The target is a response regulator transcription factor from the Terrabacteria group, possibly a single domain of it.

Target sequence: MTVESPVVTEPHIRLLIVDDHPAVRKGLTSLLNNEPDMEVIAAVGSGEEAVAAARTTTPDVVLMDVSMPGMGGIEATRQLASAHPGLRVVMLTSFGGHKRLHTALENGAVGYLVKDATPQEILRTLRYVARF

Starting nanobody (VHH), numbered sequentially along the chain: QVQLQESGGGLVQAGGSLRLSCATSTHLSSSYSMAWFRQAPGKEREFVAVLYGSDGSTDYANSVKNRFTISRDNAKNTVYLQMNSLKPEDTAVYYCAALDEGESYVVFLPLANWGQGTQVTVSS

All structures and binding outcomes here are computed predictions rather than measurements.

The first candidate changes the binder's CDR3, Leu99 to Thr and Val107 to Trp. It scores below the reference, meaning the best design so far, which is initially the starting nanobody. Leu99 packs against target Leu101, while Val107 only grazes target Gly111 and Thr125. The candidate has no reliable pose, so lost hydrophobic contact and crowding by tryptophan are only possible explanations.

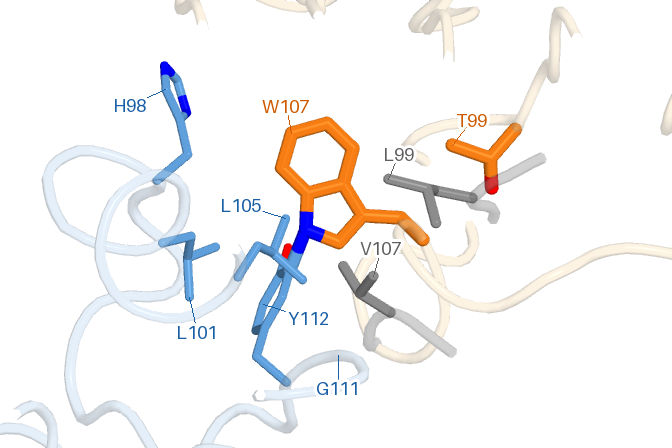
Val107 to Trp and Leu99 to Thr near target Leu101, Gly111 and Tyr112, with old side chains gray, new ones orange and target residues blue. Here and below, any dashes link polar atoms that lie close in one sampled model; a bond that most other predictions lack is treated as absent in the text.

Tyr52 to Thr in CDR2, together with Val106 to Glu in CDR3, is predicted to bind worse. In the reference, Tyr52 rests on target His98 and Leu101 and hydrogen bonds to the His98 backbone; Val106 brushes target Tyr112. The new placement is uncertain, but threonine may be too short to replace the ring, and glutamate brings charge beside an aromatic surface.

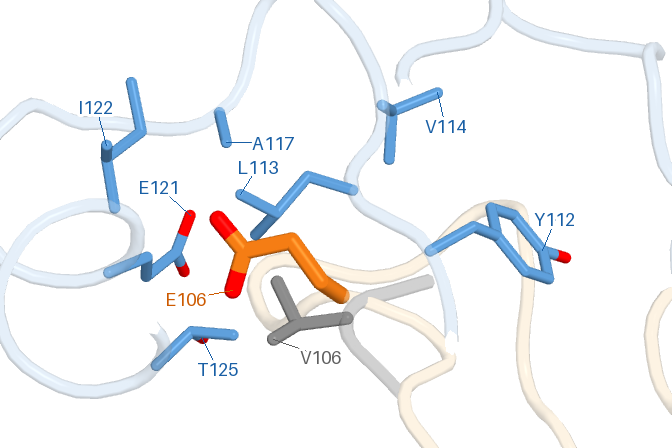
Val106 to Glu near target Tyr112, Leu113 and Val114.

With Asp55 to Glu, Asp59 to Thr, Leu111 to Ile and Asn113 to Tyr, computed binding goes down. Asp59 hydrogen bonds to target His102 and Leu111 lies against target Val129 and Phe132, whereas Asp55 and Asn113 contribute little contact. Disturbing either of the engaged residues could be costly, though the candidate is not modelled well enough to tell.

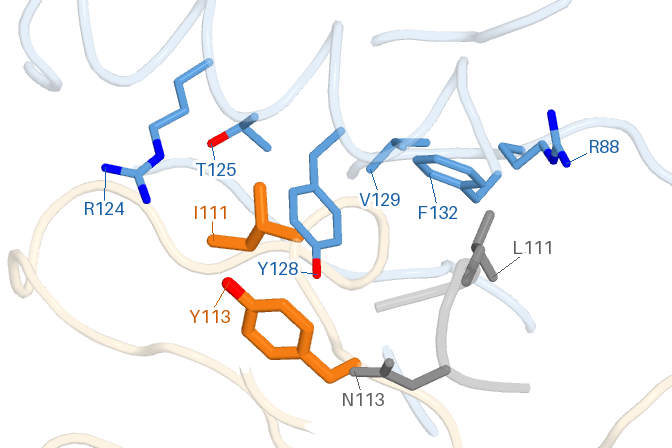
Leu111 to Ile and Asn113 to Tyr, overlaid on the reference pose near target Tyr128, Val129 and Phe132.

A candidate combining Tyr52 to Phe, Leu99 to Phe, Val106 to Ala and Val107 to Thr is inferior by the score. It removes the hydroxyl of Tyr52, enlarges the residue facing target Leu101, and makes both lightly engaged valines less hydrophobic. No dependable pose emerges, and the loss cannot be assigned to any one mutation.

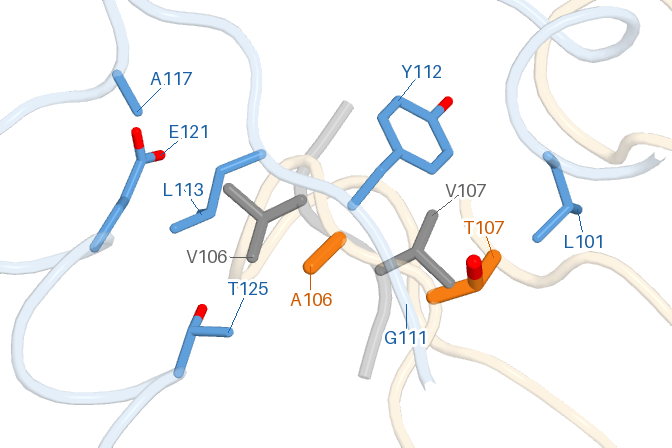
Val106 to Ala and Val107 to Thr near target Gly111, Tyr112 and Thr125.

Pairing Tyr52 to Gln with Ala112 to Tyr gives what is expected to be a weaker binder. Glutamine can hydrogen bond but lacks the flat ring that covers target His98 and Leu101. Tyrosine adds considerable bulk where Ala112 just reaches target Phe132. Either might matter, as the new contacts are unresolved.

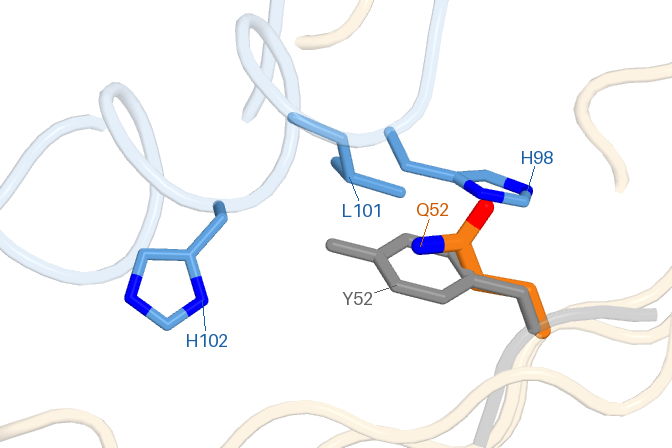
Tyr52 to Gln, overlaid on the reference pose near target His98, Leu101 and His102.

Ser54 to Phe in CDR2 plus Asn113 to Tyr in CDR3 also scores below the reference. Ser54 makes only glancing contact with target His98, and Asn113 has no consistent partner. The candidate cannot be placed with confidence, and these sparse contacts do not explain the decline.

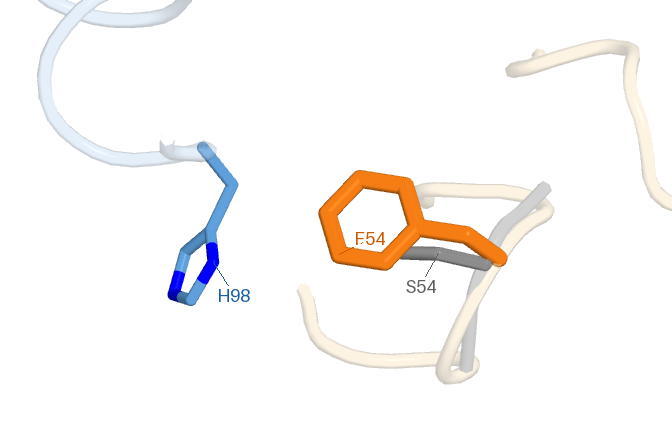
Ser54 to Phe beside target His98.

When Tyr105 to Arg is combined with Asn113 to Ser, the nanobody is predicted to bind worse. Tyr105, in CDR3, only skims target Tyr112 in the reference. Arginine trades its ring for a flexible, positively charged chain, but without a trustworthy pose the cause stays open.

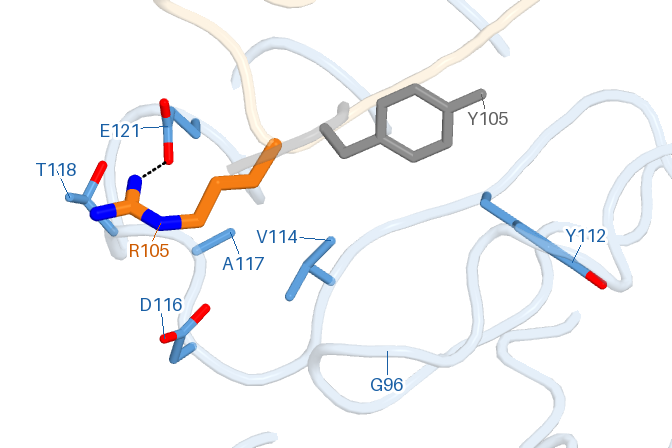
Tyr105 to Arg near target Tyr112, Asp116 and Glu121.

Tyr52 to Phe with Ala112 to Asp is predicted to bind better, and this candidate becomes the reference. Phe52 gives up the hydrogen bond to the target His98 backbone but still packs on His98 and Leu101, suggesting that the hydroxyl is dispensable. Asp112 lightly touches target Tyr128 and Phe132.

The pose also shifts. Binder Asp59 gains a hydrogen bond to the target His102 backbone, and framework Asn62 now hydrogen bonds to target Glu106. Binder Phe37, Leu99 and Leu111 lose their packing on target Leu105, Leu101 and Phe132, respectively. The gain may reflect this overall reseating. Neither mutation is isolated, and Phe52 has already appeared in a lower-scoring combination.

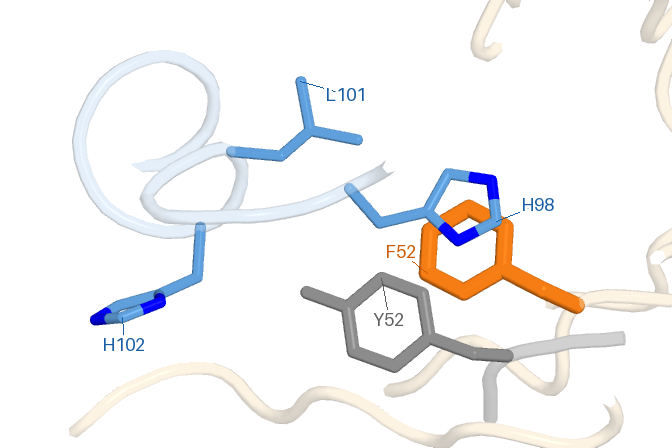
Tyr52 to Phe beside target His98, Leu101 and His102.

The CDR3 mutations Glu101 to Gln and Leu111 to Ala send computed binding sharply down. In the new reference, binder Glu101 hydrogen bonds to target His98, and the Leu111 backbone bonds to target Tyr128. Glutamine removes a charge, while alanine keeps the backbone but may support the loop less well. The candidate's own pose is too uncertain to test either idea.

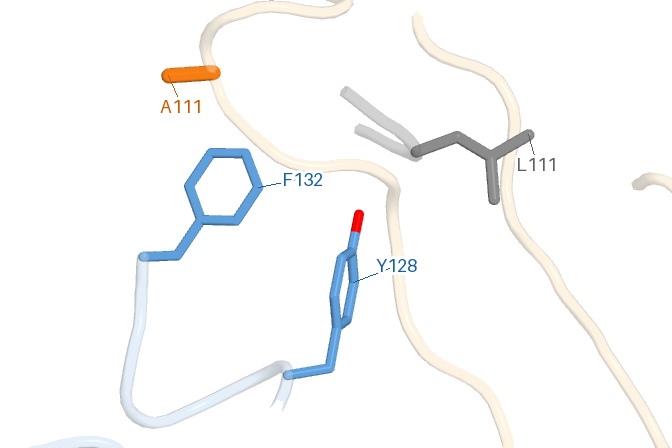
Leu111 to Ala, overlaid on the reference pose near target Tyr128 and Phe132.

Taken together, Phe52 to Ile, Asp59 to Glu, Ser104 to Gly and Tyr105 to Ala score far below the reference. Phe52 and Asp59 hold the target's His98 to His102 patch. Ser104 pairs its backbone with target Val114, and Tyr105 now packs on target Leu113 and Glu121 and hydrogen bonds to Arg124. No credible pose remains, plausibly because both CDR2 and CDR3 lose support at once.

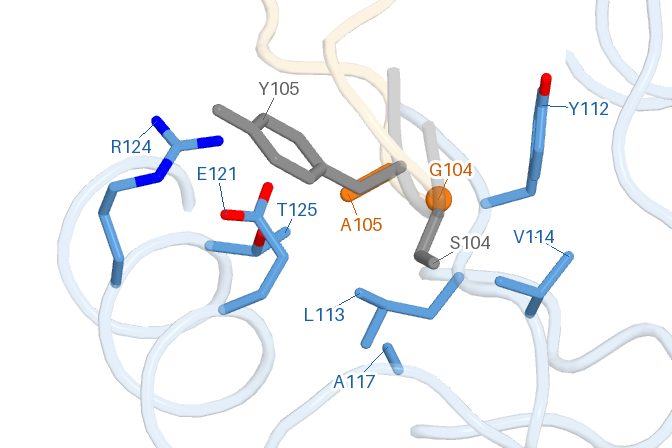
Tyr105 to Ala and Ser104 to Gly near target Leu113, Val114, Glu121 and Arg124.

A much weaker binder is expected from Ser104 to Gly, Phe108 to Tyr, Leu109 to Met and Leu111 to Val, all in CDR3. Phe108 sits against target Leu101, Leu105 and Val110 and pairs with the Val110 backbone, while Leu109 covers target Val129 and Phe132. A hydroxyl may fit poorly among these nonpolar residues, and glycine may loosen the backbone pairing at position 104. Both are inferences, since the complex is not reliably modelled.

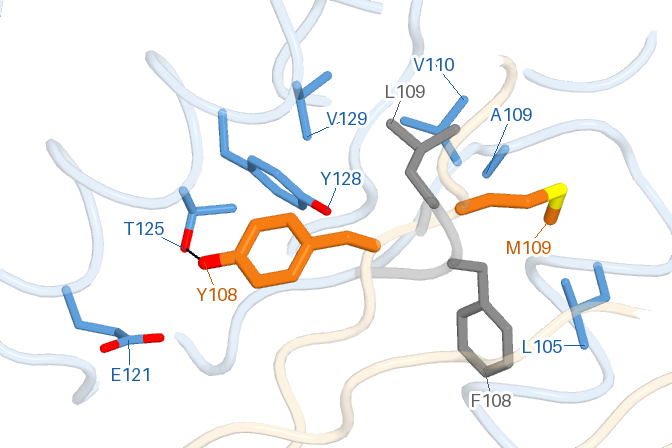
Phe108 to Tyr and Leu109 to Met near target Leu105, Val110, Tyr128 and Val129.

The candidate with Asp55 to Ala, Ser57 to Asp, Leu99 to Gly and Leu109 to Ala is superior by the score, and all four mutations are carried forward. In CDR2, Ala55 loses a marginal contact with target His98, while Asp57 packs against that histidine more fully than serine did. In CDR3, Gly99 replaces a leucine that no longer had a steady partner and just reaches target Tyr128. Ala109 lies on target Tyr128 and Phe132 instead of Val129 and Phe132.

In the binder framework, Phe37 regains target Leu105 and Glu44 picks up target Ser82, although Asn62 loses some contact with target Glu106. Asp59 also drops its bond to the target His102 backbone. Smaller CDR3 side chains may let the nanobody settle more comfortably, but the credit belongs to the set.

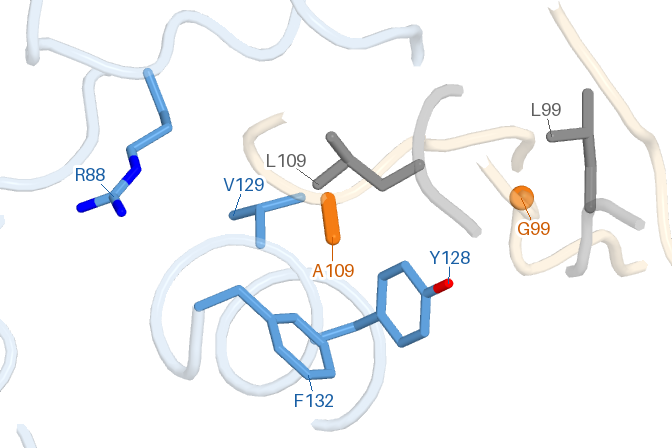
Leu109 to Ala and Leu99 to Gly near target Tyr128, Val129 and Phe132.

Pro110 to Lys, alone in CDR3, scores about level with the reference and is not kept. Proline packs on target Arg88 and Phe132. Lysine hydrogen bonds to the target Gly86 backbone and pairs its own backbone with Phe132, but puts positive charge close to Arg88. Binder Ala109 also loses its packing on target Tyr128, as does Trp114 on target Phe132. The gains and costs appear to cancel.

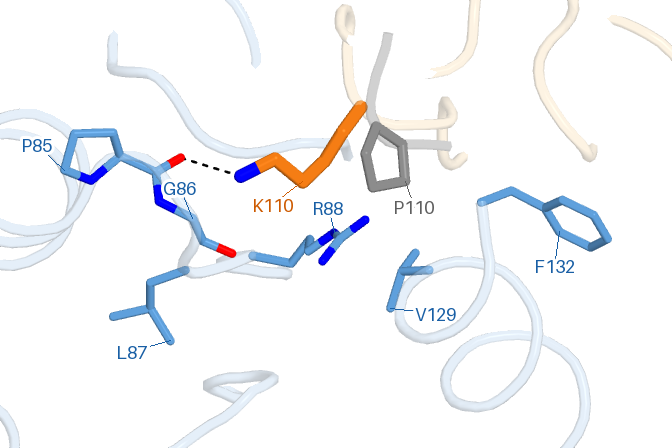
Pro110 to Lys near target Gly86, Arg88 and Phe132.

Computed binding goes up with the single CDR2 mutation Asp59 to Leu, which joins the reference. Aspartate contacts target His102 and hydrogen bonds to it; leucine forfeits that bond but spreads across His98, Leu101 and His102. Framework Phe47 gains packing on target His102 too, while binder Pro110 and Trp114 lose contact with target Arg88 and Phe132, respectively. Covering this patch with a nonpolar side chain seems worth more than the hydrogen bond.

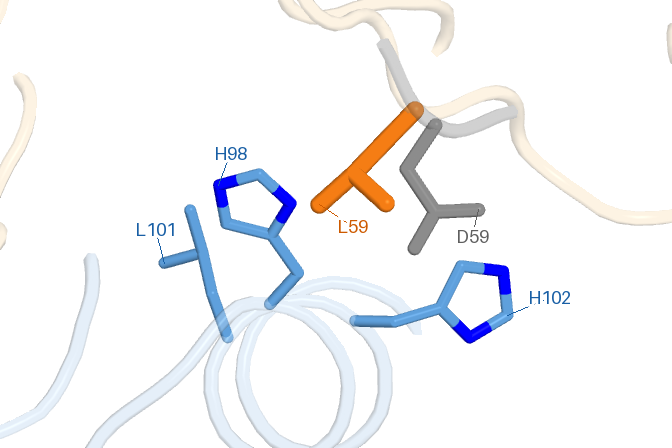
Asp59 to Leu beside target His98, Leu101 and His102.

Leu59 to Val, Asp100 to Phe, Tyr105 to Phe and Val106 to Leu yield a candidate predicted to bind much worse. The shorter Val59 reaches only target His102. Phe100 packs on target Arg124 and Tyr128 but cannot form the salt bridge that Asp100 makes with Arg124, and Phe105 keeps its packing while losing the hydrogen bond to that same arginine. Leu106 preserves valine's contacts with target Leu101 and Tyr112.

Elsewhere, binder Asp57 gains a hydrogen bond to target His98, but Ala98 loses its backbone bond to target Tyr128 and Phe108 comes off target Leu101. Stripping Arg124 of these polar partners and shrinking residue 59 are likely contributors, though neither is tested separately.

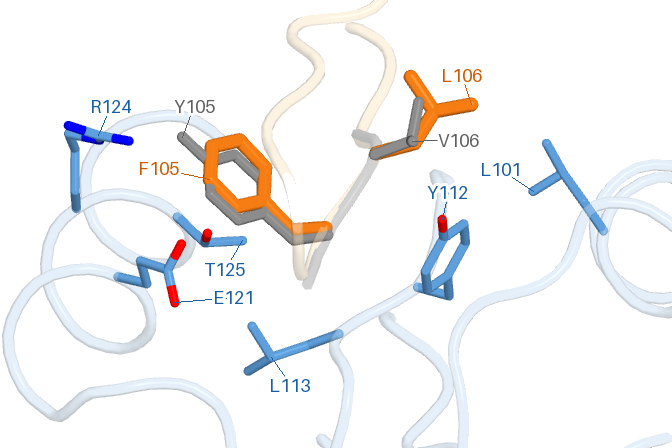
Tyr105 to Phe and Val106 to Leu near target Tyr112, Leu113, Glu121 and Arg124.

With Gly99 to Asp and Asn113 to Lys, the nanobody is far inferior by the score. Both CDR3 residues make only faint contact in the reference, Gly99 with target Tyr128 and Asn113 with target Phe132. The new charged side chains might disturb the loop's shape, but the pose is undetermined and the old contacts do not account for so large a drop.

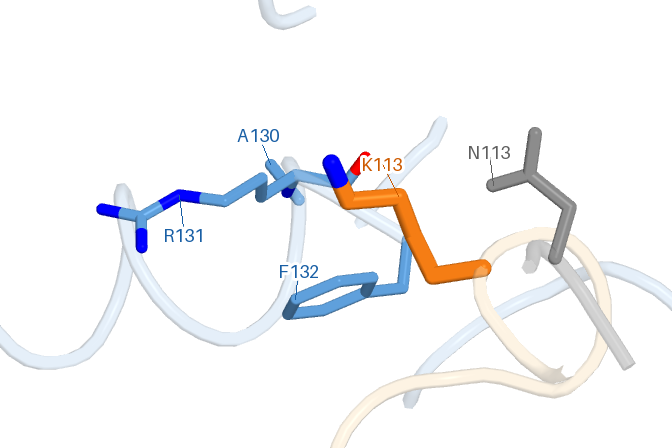
Asn113 to Lys, overlaid on the reference pose near target Arg131 and Phe132.

Tyr105 to Arg alongside Val106 to Thr is expected to be a far weaker binder. Arginine would place a positive charge where tyrosine hydrogen bonds to target Arg124. Threonine has roughly valine's shape but would bring a hydroxyl against target Leu101 and Tyr112. Both are plausible mismatches, although the model finds no convincing arrangement.

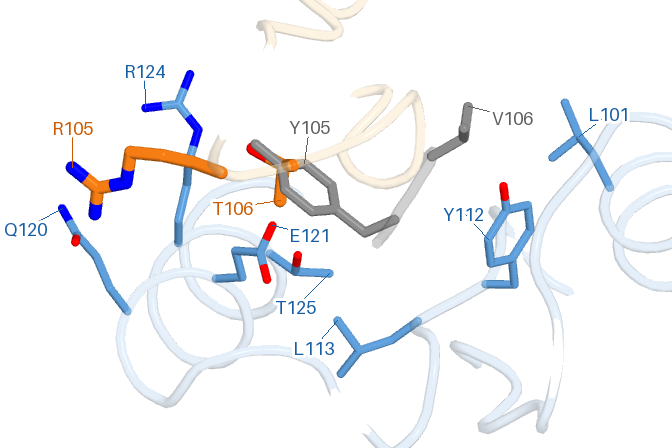
Tyr105 to Arg and Val106 to Thr, overlaid on the reference pose near target Leu101, Tyr112 and Arg124.

On its own, Tyr105 to Asn scores far below the reference and leaves no well-defined pose. Asparagine is polar, but probably too short to reproduce the packing on target Leu113 and Glu121 together with the bond to Arg124. This isolated mutation shows that the prediction depends heavily on position 105, consistent with the declines in combinations carrying Ala, Phe or Arg there.

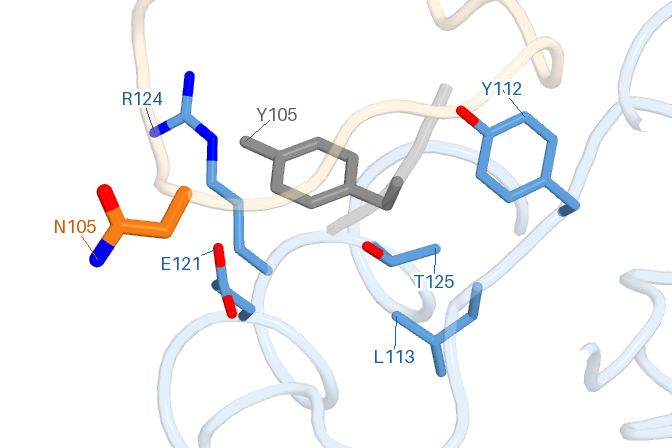
Tyr105 to Asn near target Leu113, Glu121 and Arg124.

The best design overall carries Tyr52 to Phe, Asp55 to Ala, Ser57 to Asp, Asp59 to Leu, Leu99 to Gly, Leu109 to Ala and Ala112 to Asp. It is predicted to bind far better than the starting nanobody, with a confidently modelled interface.

Final sequence: QVQLQESGGGLVQAGGSLRLSCATSTHLSSSYSMAWFRQAPGKEREFVAVLFGSAGDTLYANSVKNRFTISRDNAKNTVYLQMNSLKPEDTAVYYCAAGDEGESYVVFAPLDNWGQGTQVTVSS

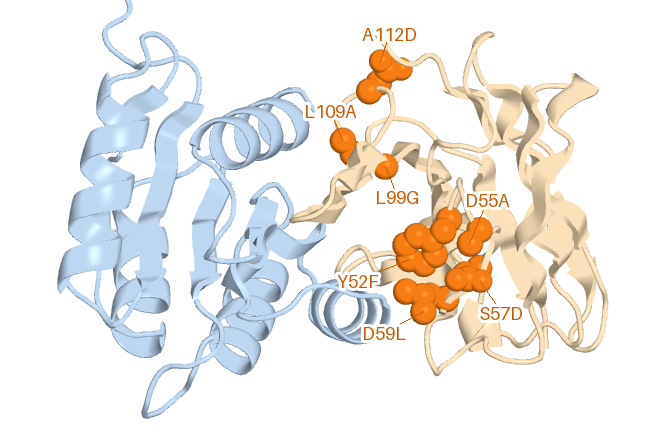
The whole final complex, with the target pale blue, the binder pale orange and side chains that differ from the start as orange spheres.

Against this target, the predictions favor a CDR3 that lies along the target's strand. The backbones of binder Ser104, Val106 and Phe108 pair with target Val114, Tyr112 and Val110, while the nonpolar side chains of Val106, Val107 and Phe108 pack against the surrounding surface. Beside them, binder Asp100 and Tyr105 supply an acid and a hydroxyl-bearing ring for target Arg124. Small residues at binder positions 99 and 109 suit the area around target Tyr128, although they were introduced as part of a group.

On the target helix bearing His98, Leu101, His102 and Leu105, the predictions favor hydrophobic cover: an aromatic ring at binder position 52, leucine at 59, and framework Phe37 and Phe47. Binder Tyr60 and Asn62 add hydrogen bonds to target His102 and Glu106, respectively.

The clearest thing to avoid is a short polar replacement for binder Tyr105. On the weaker evidence of combined mutations, the predictions also disfavor losing the ring at 52 or the acid at 100, shortening Leu59, putting glycine at 104, and adding polar groups at 106 to 108.